Computed effects of sequential side-chain swaps in a 78-residue minibinder against a betaproteobacterial acyl-CoA thioesterase

The target was an acyl-CoA thioesterase from Betaproteobacteria.

Target sequence: MPRGLFISHYPIRFSHTDMAGIVYYPNFFDMFQTVVEDWFDHWLGIRYATLISERKVALPSVRAACDFLSPARIGDTLDLTVRLDKIGRTSIAIRIDGAVRGAPSLRGEVVLVTLSLETFKSIPIPADIAARLEDYRNSTSSNSPATGGDSNVN

Starting binder sequence: SLEKYKKMRKRAAKILAPMFDALMKKMGVKKDDEDYIPYAEVIVDEDGNVSLIAEIERKDGKLRITEEEFYKNLDLFN

This is the structural model for those sequences.
């Protein structure tokens, strides 16, 4: 049953770093967006491009925060693990833990909102997306605390 | 619109860098030091207004600045 957490293996290239070859802090927001889109495509099984183009739904980030615990450098691969913290009515809170060769490098938080591209207002998370998010939570939280009981209400 | 989120990501990168430079200078932190933790936060409200926050934490304290404070107090950080 458990599939394990989604991990994006993000190679650090010259364009991601400052003059000293260290990951440029301000790029973290764009990096997190890439991870979210890959998470949808490759774990949740919901093609992000189709969500926008055919269903007219987007999930923009309305909050992104990051602690830069240890520098990542050109030539490193940053292993970015997605953890699902909260499934709200119109929003999704995730944590992104980044590691280089197993050593912690960053800890991020992202809040996504489901947005109608027809009205440009937040909408409830579509039922199929909510079901895939619950699958992720259940498959990756084998010993969930009391809050994990909400994910088992099915 | 999605363009505001895209523009915000690009703008955030441009503004956060000098905010961190100002904090590092004020705290006497060099990039090669190992005893500090940078933190950044970006928030977009329902009207598309962007709030940028930068912090640096060390053992002996934490210094925080918003984008608004950064621009109001440029001469204090130079």

Structures and changes in binding alike were computed, not measured at the bench.

1. The first mutant carried E3K, P38Y and Y39H, made on the starting binder. Binder E3, on helix 1, had no steady target contact. On strand 1, P38 lay against target Y25 and F68 and paired backbone to backbone with F68, while Y39 rested on target A65, C66 and D67. What the three swaps produced, where the target is concerned, was tighter predicted binding, and this mutant became the current lead. Y38 kept both neighbors and the backbone pairing, H39 hydrogen-bonded to D67, and binder Y5 gained a hydrogen bond to the backbone of S61. K3 still touched nothing. Tyrosine's aromatic ring may suit Y25 and F68 better than proline, though the swaps were not separated.

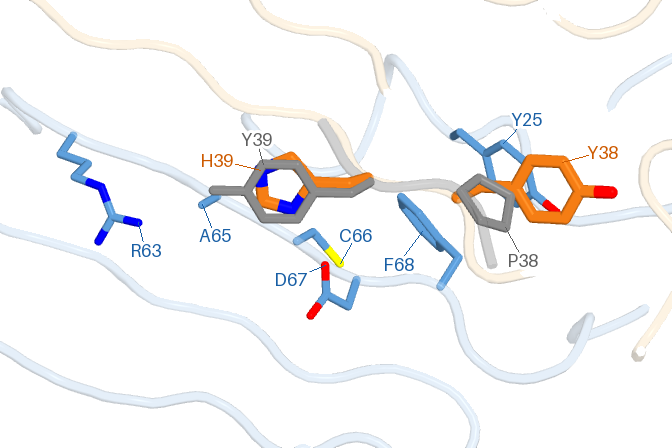
Close-up of P38Y and Y39H with target Y25, R63, A65, C66, D67 and F68; the old side chains are gray, the new ones orange and the target's residues blue. These views use one predicted model apiece and draw its polar contacts as dashes; the text goes by what most predictions agree on, which may be fewer bonds.

2. The next mutant combined L16M and E34R. Binder L16, on helix 1, rested on target P26; E34, in a loop, hydrogen-bonded to target S70 and touched P71. Predicted binding outlook for L16M with E34R: strongly negative, so the lead stood. The modelled pose shifted, and neither M16 nor R34 held a steady contact. Binder Y5 moved from P60 to A58 and lost its bond to S61. The loss of E34's polar contact with S70 may have contributed, but the two swaps cannot be told apart.

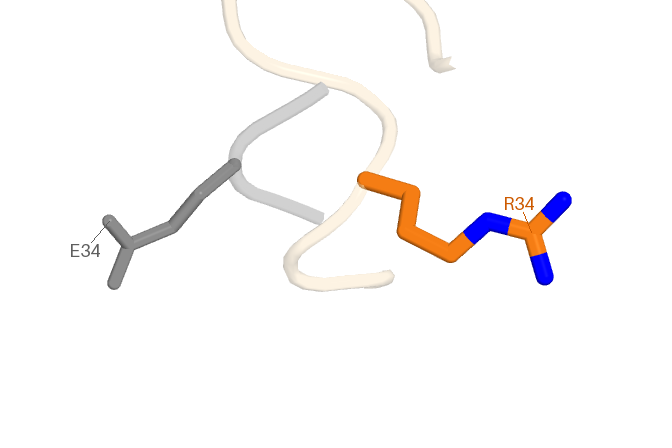
Close-up of E34R, with the old binder laid onto the new pose; no target residue is close enough to be drawn.

3. R9K and E41V were then tried on the same lead. Binder R9, on helix 1, touched target F29, D30 and Q33 and formed a salt bridge with D30. E41, on strand 1, formed a salt bridge with target R63 and lay against A65. In comparison to the current lead, the binder carrying R9K and E41V showed a large predicted loss of affinity for the target, and it was set aside. K9 kept only Q33, and V41 kept only A65. Both salt bridges were gone; valine, being uncharged, could not have paired with R63.

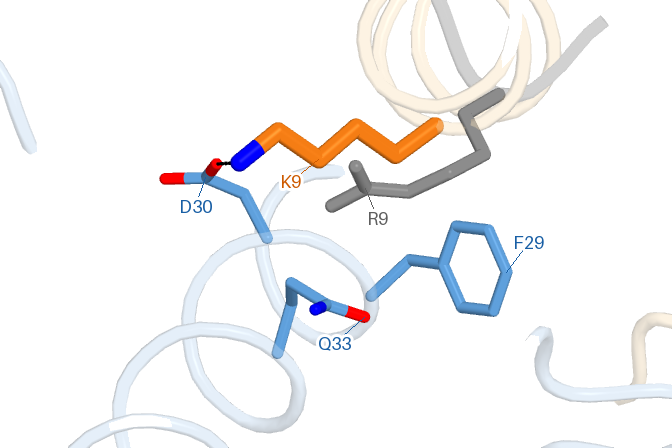
Close-up of R9K with target F29, D30 and Q33.

4. This mutant joined S1V to E41I. Binder S1, at the start of the chain, made only marginal contact with target F120, whereas E41 held its salt bridge to R63 and its place beside A65. Were the binder to take on S1V and E41I, the predicted result would be a severe loss of binding; the lead was unchanged. The mutant's placement was too uncertain for its contacts to be read. Isoleucine would leave R63 without a charged partner, which is a plausible part of the cause.

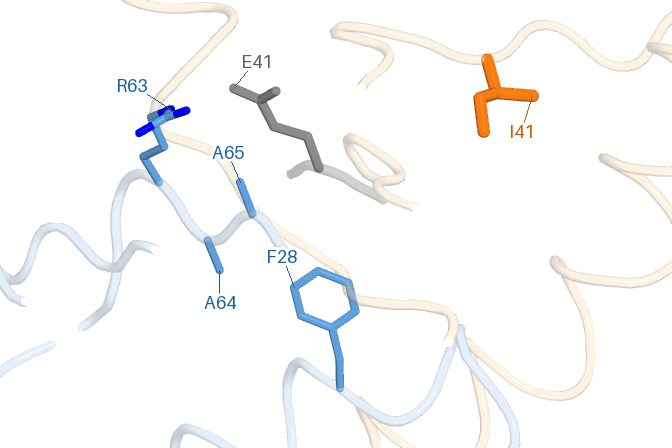
Close-up of E41I, with the mutant laid onto the earlier design's pose, showing target F28, R63, A64 and A65.

5. Three swaps followed: E34S, A40T and E41D. Binder E34 contacted target S70 and P71, and E41 paired with R63. A40, on strand 1, sat against target F28 and shared a backbone hydrogen bond with C66. What E34S, A40T and E41D produced, where the target is concerned, was much weaker predicted binding, and the lead remained. D41 preserved the salt bridge and the A65 contact, but S34 touched nothing. T40 kept its backbone bond while trading F28 for F68. Binder M8 also lost F29. Threonine's greater size and polarity may suit the place beside F28 less well than alanine, though E34S may share the blame.

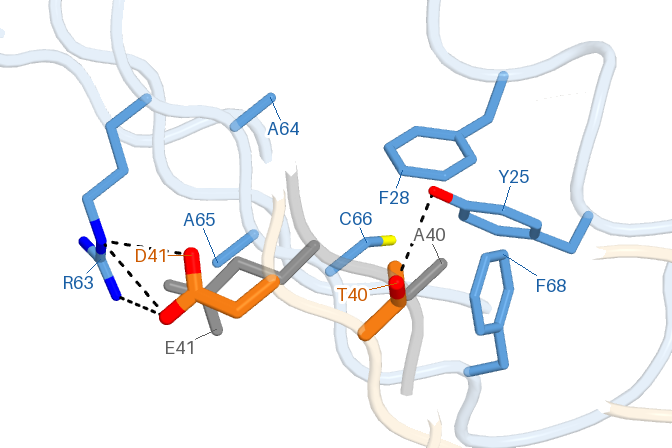
Close-up of A40T and E41D with target Y25, F28, R63, A64, A65, C66 and F68.

6. Y5D, L16F and K59V came next. Binder Y5, on helix 1, lay on target P60 and hydrogen-bonded to the backbone of S61. L16 rested on P26, and K59, in a loop, hydrogen-bonded to the backbone of target L69. Predicted binding outlook for Y5D, L16F and K59V: negative, with the lead retained. D5 and V59 made no steady contacts, F16 turned to F29, and M8 lost that same residue. Aspartate has no aromatic ring to lay against P60, a likely but not isolated contributor.

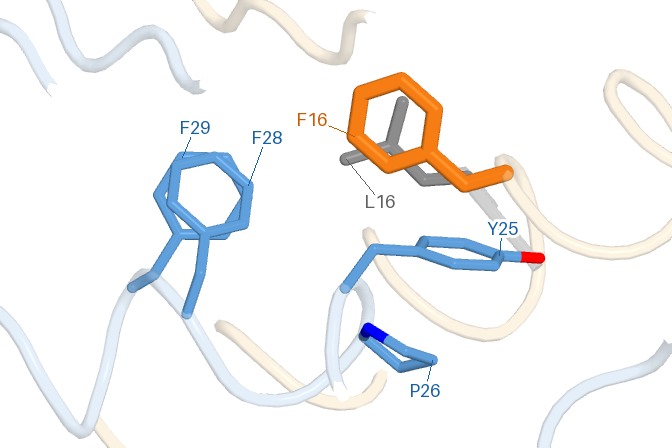
Close-up of L16F with target Y25, P26, F28 and F29.

7. The seventh mutant carried R9Q and E41R. In the lead, binder R9 formed a salt bridge with target D30 and touched F29 and Q33, while E41 paired with R63 and lay by A65. In comparison to the current lead, the binder carrying R9Q and E41R showed a large predicted loss of affinity for the target, and it was not adopted. Q9 made only marginal contacts with F29, D30 and S61; R41 still touched A65. Swapping glutamate for arginine set like charge near R63, which probably hurt, though R9Q also cost a salt bridge.

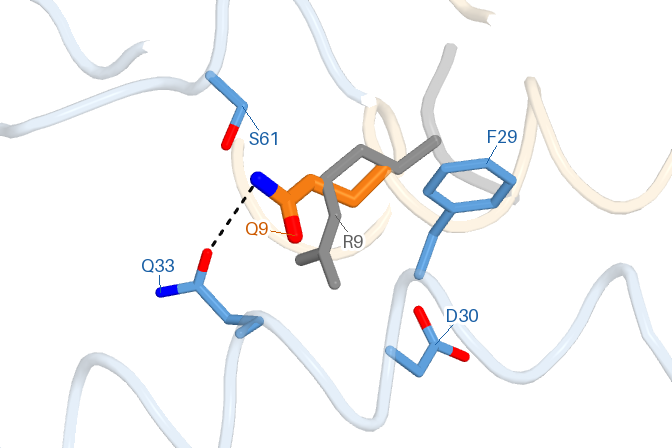
Close-up of R9Q with target F29, D30, Q33 and S61.

8. K30S and E57R were tested together. Neither binder K30, in a loop, nor E57, on strand 2, had a steady target contact. Were the binder to take on K30S and E57R, the predicted result would be an improvement in binding, and this mutant replaced the current lead. R57 formed a salt bridge with target D67, while S30 still touched nothing. Binder R9 also gained a hydrogen bond to the backbone of F29, and F20 came to rest on Y25. The positive charge of R57 probably suited the negative D67 better than glutamate did, although K30S was not tested apart.

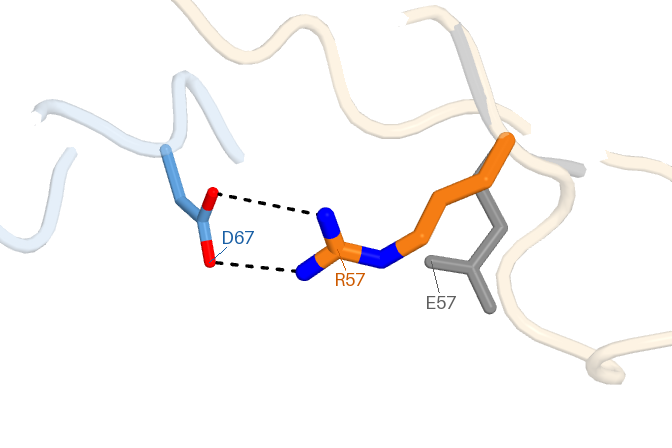
Close-up of E57R with target D67.

9. On the new lead, I43D, E67K and Y71K were introduced. Binder I43, on strand 1, was only marginally in contact with target V62 and R63; E67 and Y71, on strand 3, touched nothing steadily. What I43D, E67K and Y71K produced, where the target is concerned, was much weaker predicted binding, so the lead stayed. The pose shifted, D43 and K71 made no contacts, and K67 met F120. The salt bridge between binder E41 and R63 was lost. Putting a charge in place of nonpolar I43 is a possible cause, but not an isolated one.

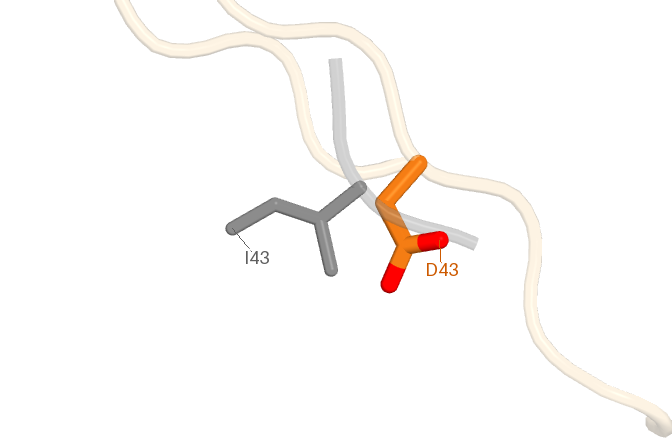
Close-up of I43D, with the old binder laid onto the new pose; no target residue is close enough to be drawn.

10. K31T was paired with F77R. Binder K31, in a loop, formed a salt bridge with target D18, touched I22 and Y25, and made a backbone hydrogen bond to Y25. F77, near the end of the chain, lay on target P60 and L115. Predicted binding outlook for K31T with F77R: neutral, and the lead was kept. T31 hydrogen-bonded to D18 and retained I22, Y25 and the backbone bond, whereas R77 lost its contacts. Threonine, small but polar, could still satisfy D18, which may help explain the even result.

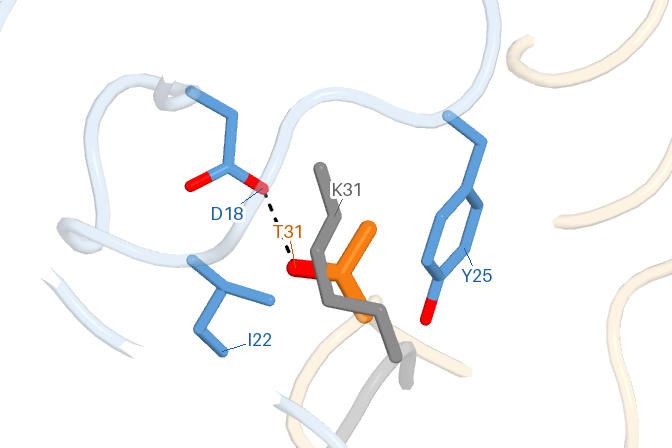
Close-up of K31T with target D18, I22 and Y25.

11. Three helix 1 swaps were combined: L2F, L16I and A17I. Binder L2 touched target A58 and L117, L16 rested on P26, and A17 sat against Y24. In comparison to the current lead, the binder carrying L2F, L16I and A17I showed a predicted loss of affinity for the target and was dropped. F2 kept both of its neighbors, and I17 added P26 to Y24, but I16 made only marginal contact with F29. Elsewhere, M8 lost F29, and F77 lost P60 and L115. The added bulk at positions 2 and 17 may have disturbed these neighbors.

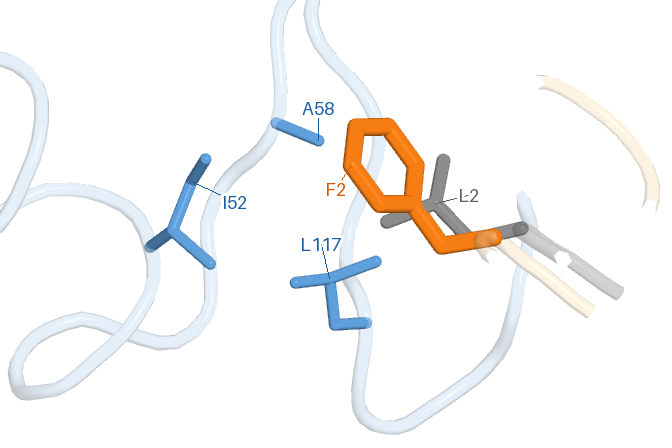
Close-up of L2F with target I52, A58 and L117.

12. This mutant held L2R, L16Q and E41R. Binder L2 lay on target A58 and L117, L16 on P26, and E41 paired with R63 beside A65. Were the binder to take on L2R, L16Q and E41R, the predicted result would be a severe loss of binding; the lead did not change. No reliable placement emerged, so the new contacts are unknown. Arginine at 41 would again bring like charge toward R63, while the other two swaps put polar groups where nonpolar ones had been.

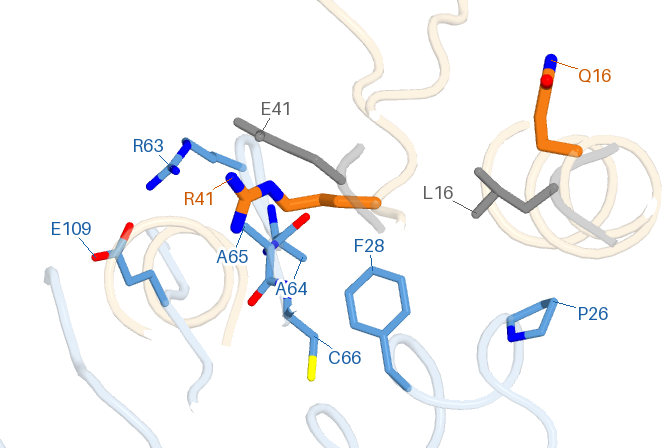
Close-up of E41R and L16Q, with the mutant laid onto the earlier design's pose, showing target P26, F28, R63, A64, A65, C66 and E109.

13. I43D returned, now with L63K. Binder I43 made marginal contact with target V62 and R63, and L63, on strand 3, had no steady contact. What I43D and L63K produced, where the target is concerned, was much weaker predicted binding, leaving the lead in place. D43 kept its marginal contacts and K63 touched nothing, while binder R9 lost its bond to the F29 backbone and L16 lost P26. The contacts at the swapped positions do not explain so large a drop; charges replacing nonpolar side chains may have disturbed the binder's own packing.

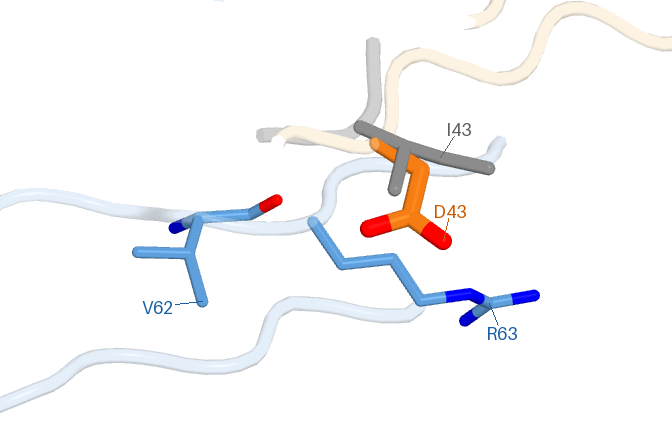
Close-up of I43D with target V62 and R63.

14. Y5K, I43V and R57Q were made together. Binder Y5 contacted target P60 and the S61 backbone, I43 made marginal contact with V62 and R63, and R57 formed its salt bridge with D67. Predicted binding outlook for Y5K, I43V and R57Q: negative, and the lead held. K5 and Q57 had no steady contacts, although V43 settled against R63. L2 lost L117 and M8 lost F29. Uncharged glutamine could not replace the salt bridge to D67, one likely factor among several.

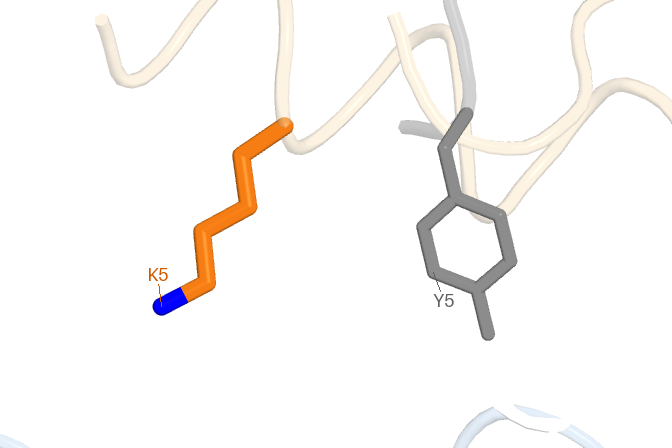
Close-up of Y5K, with the old binder laid onto the new pose; no target residue is close enough to be drawn.

15. Y5F and A40K followed. Binder Y5 lay on target P60 and bonded to the S61 backbone; A40 sat against F28 and shared a backbone hydrogen bond with C66. In comparison to the current lead, the binder carrying Y5F and A40K showed a large predicted loss of affinity for the target, and it was rejected. The pose shifted, and neither F5 nor K40 kept a steady contact. A long, charged lysine was probably a poor match for the small site beside F28, but phenylalanine also lacks tyrosine's hydroxyl.

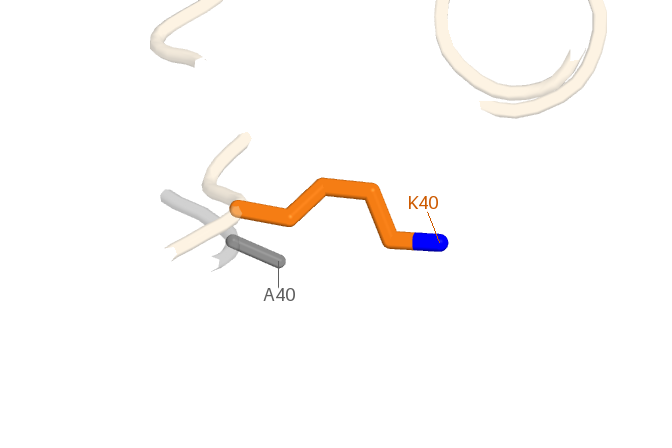
Close-up of A40K, with the old binder laid onto the new pose; no target residue is close enough to be drawn.

16. This mutant combined Y5K, R57I and F77H. Binder Y5 held target P60 and the S61 backbone, R57 paired with D67, and F77 lay on P60 and L115. Were the binder to take on Y5K, R57I and F77H, the predicted result would be a severe loss of binding, so the lead persisted. K5 was left with a marginal contact to I52, and I57 and H77 had none. Isoleucine carries no charge to answer D67, which may account for part of the loss.

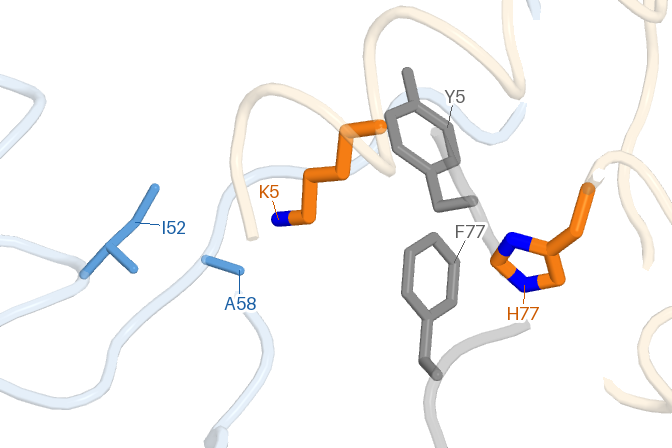
Close-up of F77H and Y5K, with the old binder laid onto the new pose, showing target I52 and A58.

17. A12N, A13Q and V44W were introduced next. Binder A12 made marginal contact with target F29, A13 rested on P26, and V44, on strand 1, touched V62 and paired with its backbone. What A12N, A13Q and V44W produced, where the target is concerned, was weaker predicted binding, and the lead was retained. Q13 gained hydrogen bonds to D30 and the P26 backbone, and W44 kept V44's contacts. N12 touched nothing, M8 lost F29, and R9 lost Q33 and its bond to the F29 backbone. The larger side chains may have displaced these neighbors.

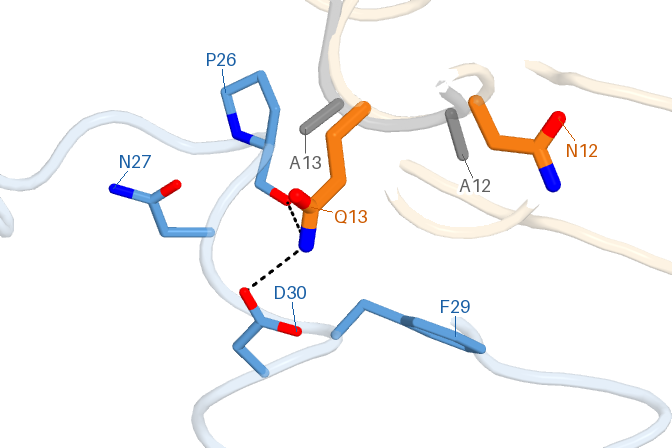
Close-up of A13Q and A12N with target P26, N27, F29 and D30.

18. The last mutant carried L2A, Y5H and A40S. Binder L2 lay on target A58 and L117, Y5 on P60 with its bond to the S61 backbone, and A40 against F28 with its backbone bond to C66. Predicted binding outlook for L2A, Y5H and A40S: strongly negative, and the lead was not displaced. A2 had only marginal contact with I52, H5 touched P60 and S61 without the hydrogen bond, and S40 kept A40's contacts. Alanine is probably too small to fill leucine's place at position 2.

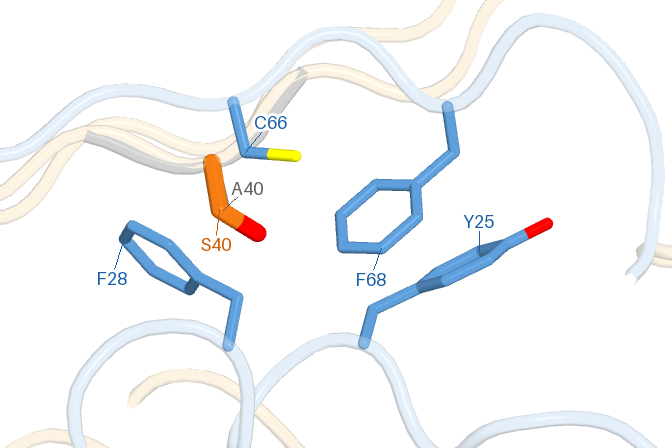
Close-up of A40S with target Y25, F28, C66 and F68.

The overall best was therefore the mutant from paragraph 8, carrying E3K, K30S, P38Y, Y39H and E57R, with predicted binding far better than that of the starting binder.

Final binder sequence: SLKKYKKMRKRAAKILAPMFDALMKKMGVSKDDEDYIYHAEVIVDEDGNVSLIAEIRRKDGKLRITEEEFYKNLDLFN

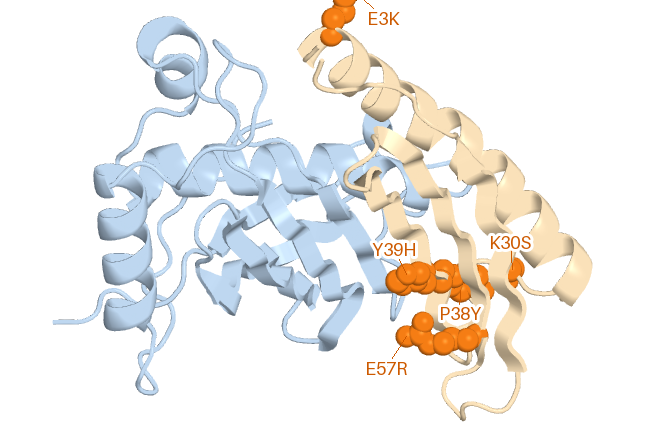
The whole final complex, with the target pale blue, the binder pale orange and the side chains that differ from the start shown as orange spheres.

What this target wants from a binder

The predictions favor a strand that pairs with target residues 62 to 68, flanked by a helix with a nonpolar face. On the strand, position 38 favored an aromatic side chain beside Y25 and F68, and position 40 a small one beside F28: threonine, serine and lysine there all appeared in much weaker mutants, always in company. Position 41 favored glutamate facing R63. Valine, isoleucine and arginine all accompanied large losses; aspartate kept the salt bridge, so its own effect is unclear. Arginine at 57 suited D67, and glutamine or isoleucine forfeited that pairing.

On the helix, tyrosine at 5 was the only residue tried that kept both P60 and the bond to S61. Arginine at 9 was favored near D30, although its replacements were tested only alongside changes at 41. Leucine at 2 and 16 suited the nonpolar patches around L117 and P26. Position 31 appeared more forgiving, since threonine still reached D18. The predictions advise against uncharged or positive side chains opposite R63, bulk or charge beside F28, and aspartate at 43, with the caution that no swap was tested alone.